Sequence variants of a minibinder against an archaeal DUF429 protein

The target was a DUF429 domain-containing protein from Archaea, possibly a single domain of the full protein.

Target sequence: MKIIGLNLAVSKQSNTGFCILSEEVEVIKTLKSDEEIIGAVESFAPDIVAIATPLSFPEKGNWRKAEAELDKKKIKFTAPRGLISMEKLTLRGISLKEHFQNKGFLVIEVHAGAFCDLLKIPREKNYLHMKRLLKIYGLKLPKREFLQVELDAVTAAFTARLFLDAKVEFLGSEDEGQIVVPKVRR

Starting minibinder, 67 residues: SKLEEYIKEARSLVDADDEEGLRYLRLLISNLRYADRAGDAESLRRMARQGKRQVLYLRRIIRERRQ

The predicted pose of the binder on its target:
């Protein structure tokens, strides 16, 4: 089971969080360019790539059905339309998704904020919370200082682990795009 | 084709009344069909390997949900 989590930045000059998860958390780092991201993903040849950004645009208005469902859950988000930065981020995410899908990788959209809110973990400065959560699954988080974008990439990778263990639910619709989130109540 | 065989197998794993299971199935099928559009030999070989793995993961997911 080979998982990559990406916390995608708006700018190709900014830090994108990158996490490799297999039998353990193998890599946590930052990447910048699409070429670096594509190279790292393809050389690892993962079973699944989780990308923490919108991977589709709404058919109408600024919100997808997924955003409306986040709103009902009182989970704060930034919509894929309405801000130039979010439209650029979403376009970058779609481009990477399409590239990876063309190579035969399974791609899912995840949400770092929703992950944290649903699991009752702070959205920032959450190293200890993430360490404890990962330990329940027999996974270790290295002791060092992390950028929040790196920890958010860990949440993306871990959401994909939950997906493969059937411990997620889906927000939104297939035709407009779905966000994969942890299932907290069955 | 080999891809069509994997899709047929995947559909057989999910009951028509299992709405949550169908969401997993449809996501998997969407990824497999998108990859089928690539067309070059290396991409096709990668898709064949990944299709097999995705069906194995769907089988695991459906088993876990039935417990």
């Amino acid at each position: 089971m080979k998982i990559i989590g990406l916390n995608l930045a708006v700018s190709k000059q900014s830090n994108t969080g990158f996490c490799i998860l297999s039998e353990e958390v193998e890599v946590i780092k930052t990447l910048k360019s699409d070429e670096e991201i594509i190279g790292a993903v393809e050389s690892f040849a993962p079973d699944i790539v989780a990308i923490a950004t919108p991977l589709s645009f709404p058919e109408k208005g600024n919100w997808r059905k997924a955003e409306a469902e986040l709103d009902k859950k009182k989970i704060k988000f930034t919509a894929p339309r309405g801000l130039i930065s979010m439209e650029k981020l979403t376009l970058r995410g779609i481009s990477l998704k399409e590239h990876f899908q063309n190579k035969g990788f399974l791609v899912i959209e995840v949400h770092a904020g929703a992950f944290c809110d649903l699991l009752k973990i702070p959205r920032e400065k959450n190293y200890l919370h993430m360490k404890r959560l990962l330990k329940i699954y027999g996974l270790k988080l290295p002791k060092r200082e992390f950028l929040q974008v790196e920890l958010d990439a860990v949440t993306a990778a871990f959401t994909a682990r939950l997906f493969l263990d059937a411990k997620v639910e889906f927000l939104g619709s297939e035709d407009e795009g779905q966000i994969v989130v942890p299932k907290v109540r069955r | 084709s080999k891809l069509e065989e994997y899709i047929k197998e995947a559909r057989s794993l999910v009951d028509a009344d299992d709405e949550e299971g169908l969401r997993y199935l449809r996501l998997l099928i969407s990824n497999l069909r998108y990859a089928d559009r690539a067309g070059d030999a290396e991409s096709l070989r990668r898709m064949a390997r990944q299709g097999k793995r995705q069906v194995l993961y769907l089988r695991r997911i459906i088993r876990e949900r039935r417990q």

The site on the target combined hydrophobic side chains (Leu106, Phe163, Phe170) with a polar helix end (Gln101 to Lys103) and the acidic Asp47 and Asp165. The binder faced it with helices 2 and 3. Every structure and effect on binding described here is a computed estimate, plausible but never measured. Each mutant was compared with the parent sequence, meaning the best design up to that point, and all mutations were in the binder.

Y24E, in helix 2, was predicted to be severely damaging. Binder Tyr24 had rested against target Phe163, Val168 and Phe170, whereas the mutant could not be placed reliably. A charged glutamate was probably a poor substitute for an aromatic ring on this greasy patch.

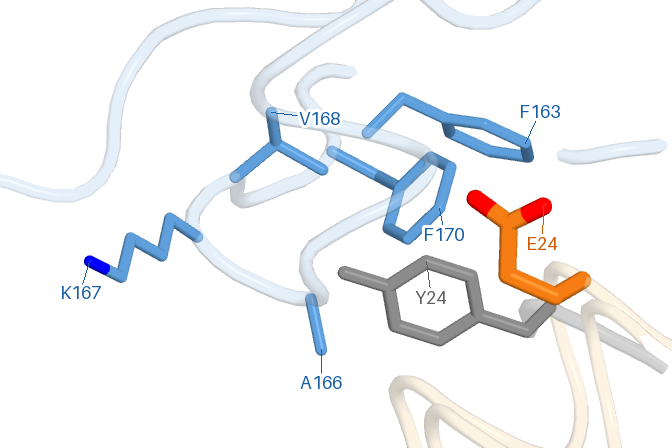
Y24E overlaid on the parent pose near target Phe163, Val168 and Phe170, with the old side chain gray, the new one orange and target residues blue. The close-ups each come from a single predicted structure, whose polar contacts are dashed; only those that persist from model to model count as bonds in the text.

Q50R, in helix 3, was expected to reduce affinity. The glutamine had hydrogen-bonded to the backbone of target Asp47 and lain against Gly104 and Phe105. With arginine the binding pose became uncertain, perhaps because the longer side chain did not fit there.

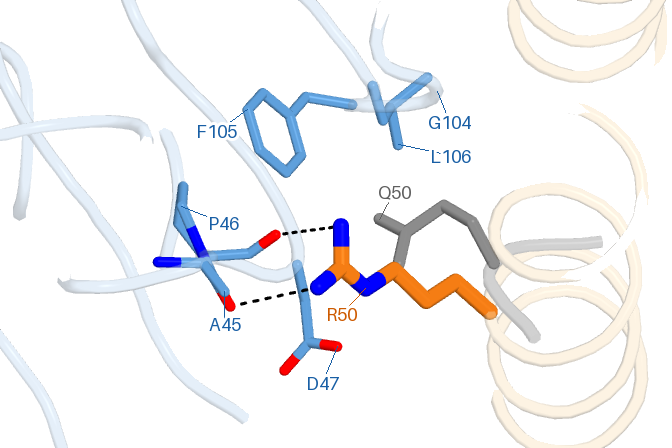
Q50R beside target Asp47, Gly104 and Phe105.

The calculation strongly favored Y34H, in helix 2, and this mutant became the parent sequence. Tyrosine had leaned on target Glu98, Gln101 and Asn102; the smaller histidine kept the latter two and hydrogen-bonded to Asn102. The whole binder also shifted, bringing its Leu27 to target Leu106 and its Ser43 to the backbone of target Lys103, while its Tyr24 lost some packing. The benefit may have come from this repositioning as much as from the new bond.

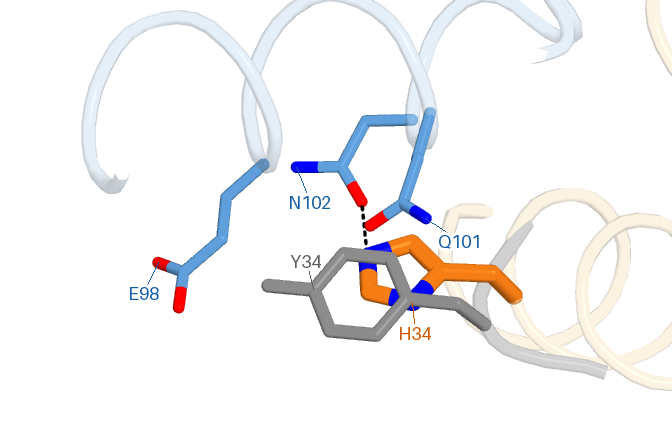
Y34H with target Glu98, Gln101 and Asn102.

Y57R, in helix 3, was expected to reduce affinity sharply. A hydrogen bond to target Asp165 became a salt bridge, joined by a bond to the Leu164 backbone. That looked attractive locally, but binder Leu27, Ser43 and Gln54 each lost a contact. Those losses may have outweighed both the salt bridge and the packing regained by binder Tyr24.

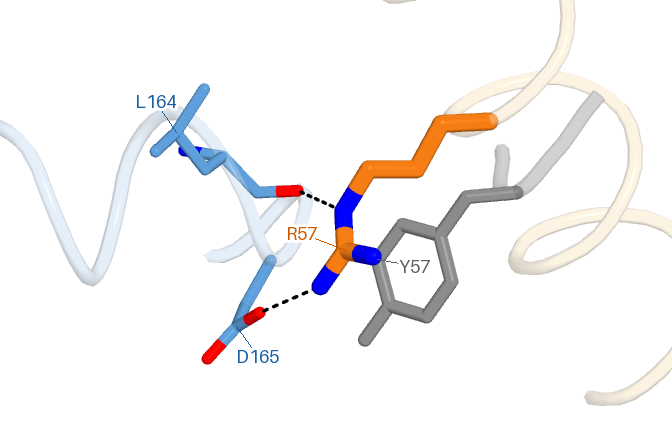
Y57R next to target Leu164 and Asp165.

R23A+H34A+A38G+Y57R was predicted to be advantageous, and all four mutations were carried forward. Binder Ala23 still touched target Phe170, Ala34 kept target Gln101 but released Asn102, and Gly38 only grazed that asparagine. Binder Arg57 again engaged target Leu164 and Asp165, and binder Tyr24 spread onto target Ala166, Val168 and Phe170. Trimming helix 2 may have helped accommodate an arginine that was disfavored alone, but no single mutation could be credited.

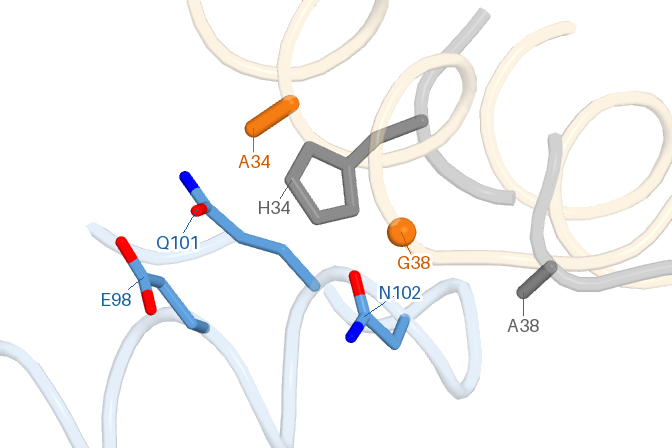
H34A and A38G opposite target Glu98, Gln101 and Asn102.

Y24T+S43Y+M47K+R53Y was heavily disfavored by the calculation, and no dependable pose emerged. It removed the ring of binder Tyr24, the hydrogen bond from Ser43 to the target Asn102 backbone, and the salt bridge from Arg53 to target Asp47. It also put a charge where Met47 had nestled against target Phe105 and Leu106. Any of these could have contributed.

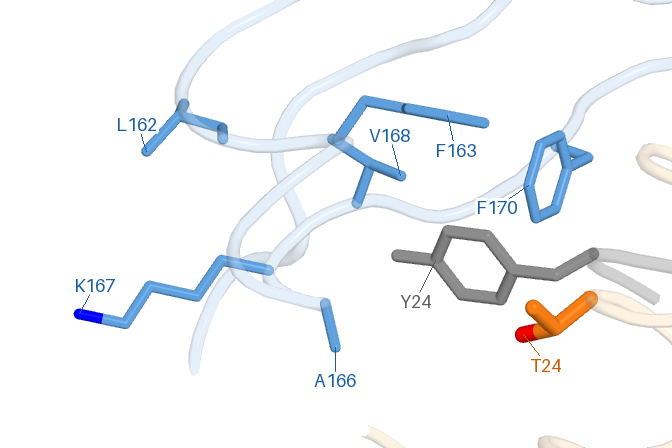
Y24T superimposed on the parent pose, with target Phe163, Ala166, Val168 and Phe170.

For N31S, in helix 2, the prediction was a large loss of affinity. Asparagine had hydrogen-bonded to target Gln101 and the Val107 backbone while touching Leu106. Serine scarcely reached the target and was presumably too short to replace an amide, which can donate and accept hydrogen bonds through separate atoms.

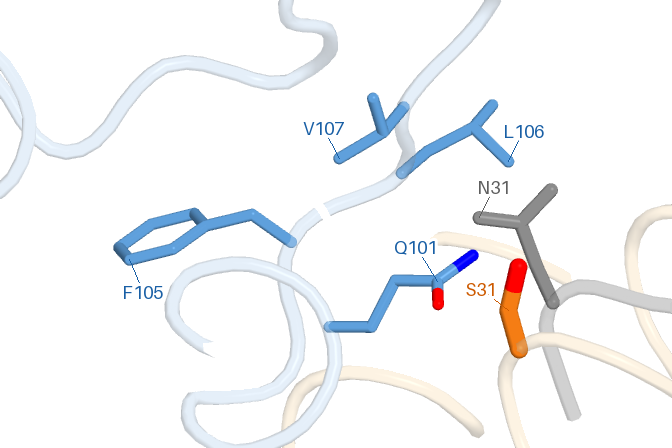
N31S among target Gln101, Leu106 and Val107.

A35Y, also in helix 2, was predicted to be very damaging. Alanine had only brushed target Gln101 and Asn102, whereas tyrosine reached Gly104, Phe105 and the Leu106 backbone. However, binder Leu28, Ser43 and Met47 each gave up a contact, suggesting that the bulky ring made room at the expense of the surrounding interface.

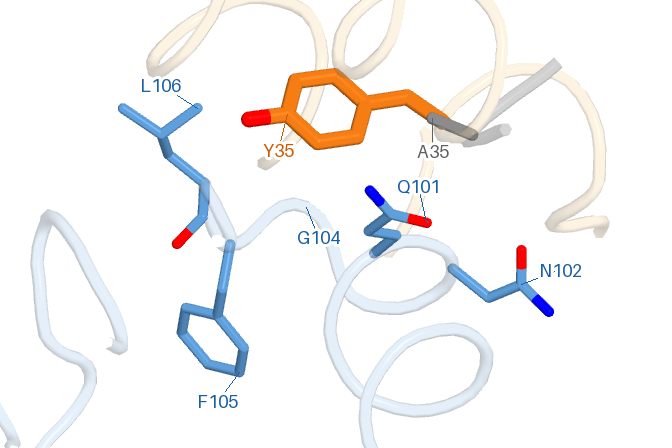
A35Y with target Gln101, Gly104, Phe105 and Leu106.

N31D+G38Y+S43T+R57V was expected to reduce affinity greatly, and its placement on the target was unresolved. Aspartate lacked the side-chain hydrogen-bond donor of binder Asn31, and valine could not keep the salt bridge to target Asp165. The other mutations added bulk near target Asn102. Their separate effects could not be untangled.

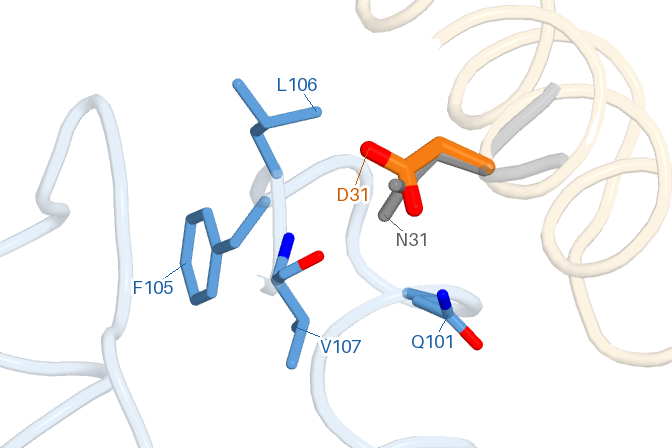
N31D laid over the parent pose, near target Gln101, Leu106 and Val107.

G51V, in helix 3, was expected to enhance affinity and entered the parent sequence. Glycine had made no consistent target contact. Valine lightly touched target Leu106, and binder Leu28 gained packing against target Phe163. Such modest changes explained little, although replacing a flexible glycine may also have steadied the helix or filled a gap.

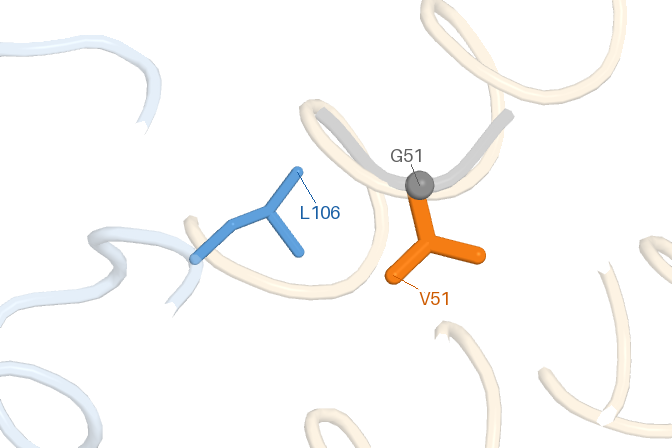
G51V beside target Leu106.

A35M left the predicted affinity essentially unchanged and was not retained. Methionine lay against target Gln101 and Asn102, which alanine had hardly reached. Its flexible chain probably fitted where the rigid tyrosine had disturbed its neighbors, but the added contact brought no clear benefit.

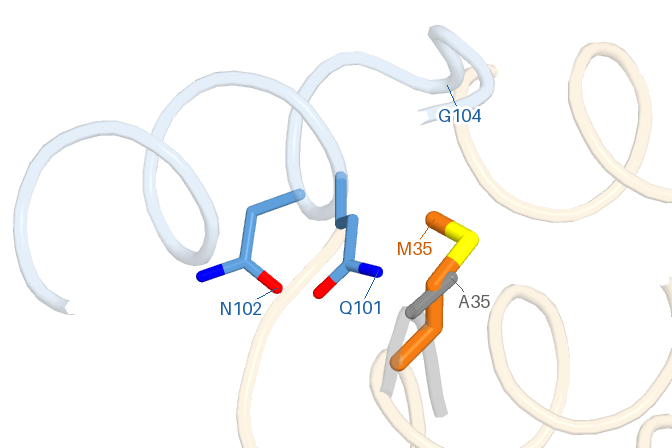
A35M near target Gln101, Asn102 and Gly104.

The calculation strongly disfavored Y24V+N31L+M47F+L58F, finding no trustworthy pose. Binder Tyr24, which by then also hydrogen-bonded to the target backbone from Ala166 to Val168, lost its ring, and binder Asn31 lost its amide. Phenylalanines replaced Met47, beside target Leu106, and Leu58, beside target Ala166. Hydrophobicity apparently could not substitute for shape and hydrogen bonding, though no one mutation could be blamed.

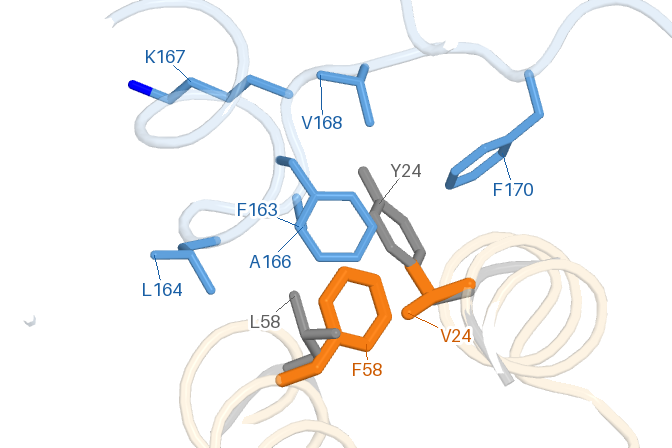
Y24V and L58F overlaid on the parent pose, with target Phe163, Ala166, Val168 and Phe170.

A35L was predicted to be tolerated without advantage, so alanine stayed. Like methionine, leucine settled against target Gln101 and Asn102, but binder Ala34 lost its hold on Gln101, perhaps an even trade.

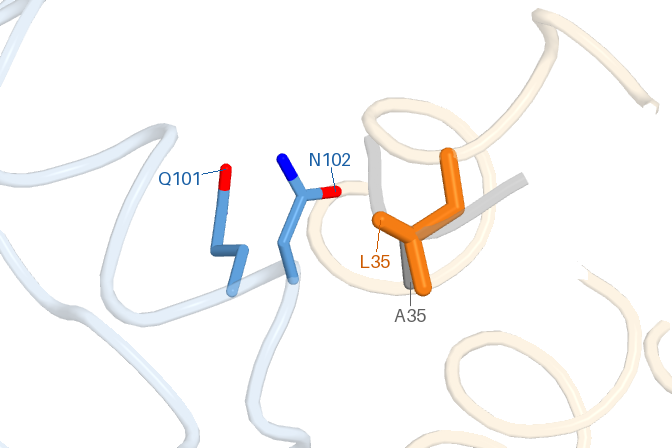
A35L facing target Gln101 and Asn102.

Y24F was about neutral in the calculation and was not adopted. Phenylalanine preserved the packing against target Phe163, Ala166, Val168 and Phe170 while giving up tyrosine's hydrogen bonds to the backbone. This suggested that the ring mattered more than the hydroxyl.

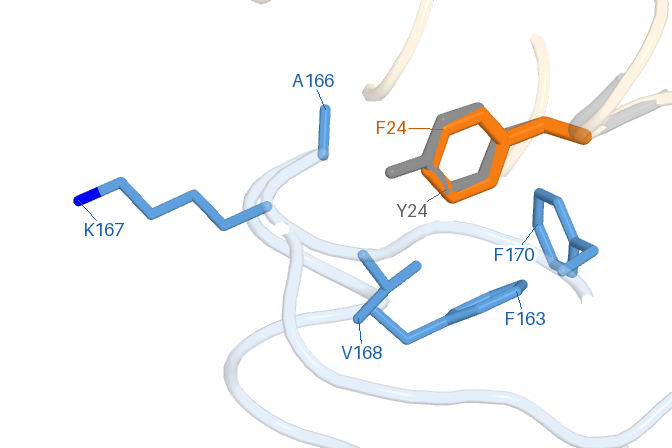
Y24F with target Phe163, Ala166, Val168 and Phe170.

With S43Y, in helix 3, little change in affinity was expected, and the parent sequence stood. Tyrosine exchanged serine's hydrogen bond to the target Asn102 backbone for packing across Asn102 and Lys103. This tolerance hinted that the trouble with Y24T+S43Y+M47K+R53Y lay in its other mutations, although the parent had since changed.

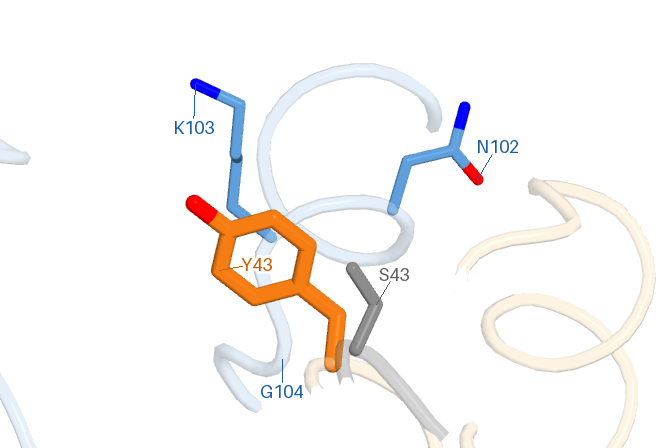
S43Y alongside target Asn102, Lys103 and Gly104.

R46V, also in helix 3, was neither favored nor disfavored by the calculation and was not kept. A hydrogen bond to the backbone of target Lys103 gave way to contact with Gly104, so the arginine appeared dispensable.

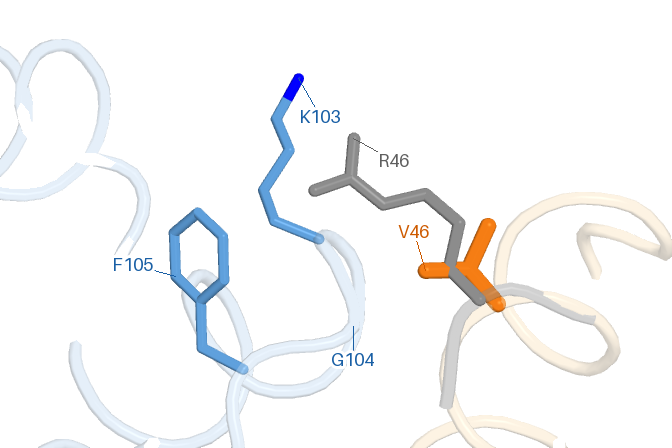
R46V near target Lys103, Gly104 and Phe105.

The best design overall was R23A+Y34A+A38G+G51V+Y57R relative to the start, over which it was strongly favored by the calculation.

Final sequence: SKLEEYIKEARSLVDADDEEGLAYLRLLISNLRAADRGGDAESLRRMARQVKRQVLRLRRIIRERRQ

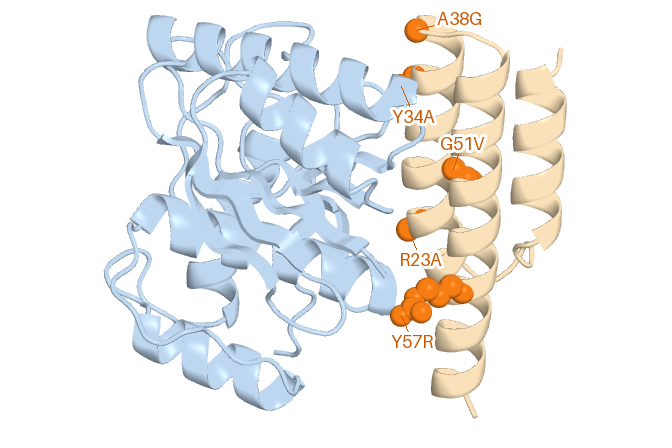
The final complex, with the target pale blue, the binder pale orange and side chains that differ from the start as orange spheres.

Against this target, the predictions favored an aromatic residue, tyrosine or phenylalanine, at binder position 24 to cover target Phe163, Val168 and Phe170, and asparagine at position 31 to bond with target Gln101 and the Val107 backbone. Binder Leu27, Leu28 and Met47 supplied hydrophobic packing around target Leu106 and Phe163, though none was varied alone. Glutamine was preferred to arginine at position 50. Binder Arg53 and Arg57 paired with target Asp47 and Asp165, but Arg57 was favored only together with small residues at positions 23, 34 and 38. Valine was preferred to glycine at position 51, while positions 43 and 46 tolerated change and position 35 accepted alanine, methionine or leucine. The predictions argued against an acidic residue at binder position 24, a shorter side chain at 31, and tyrosine at 34 or 35, where helix 2 met the target's helix end.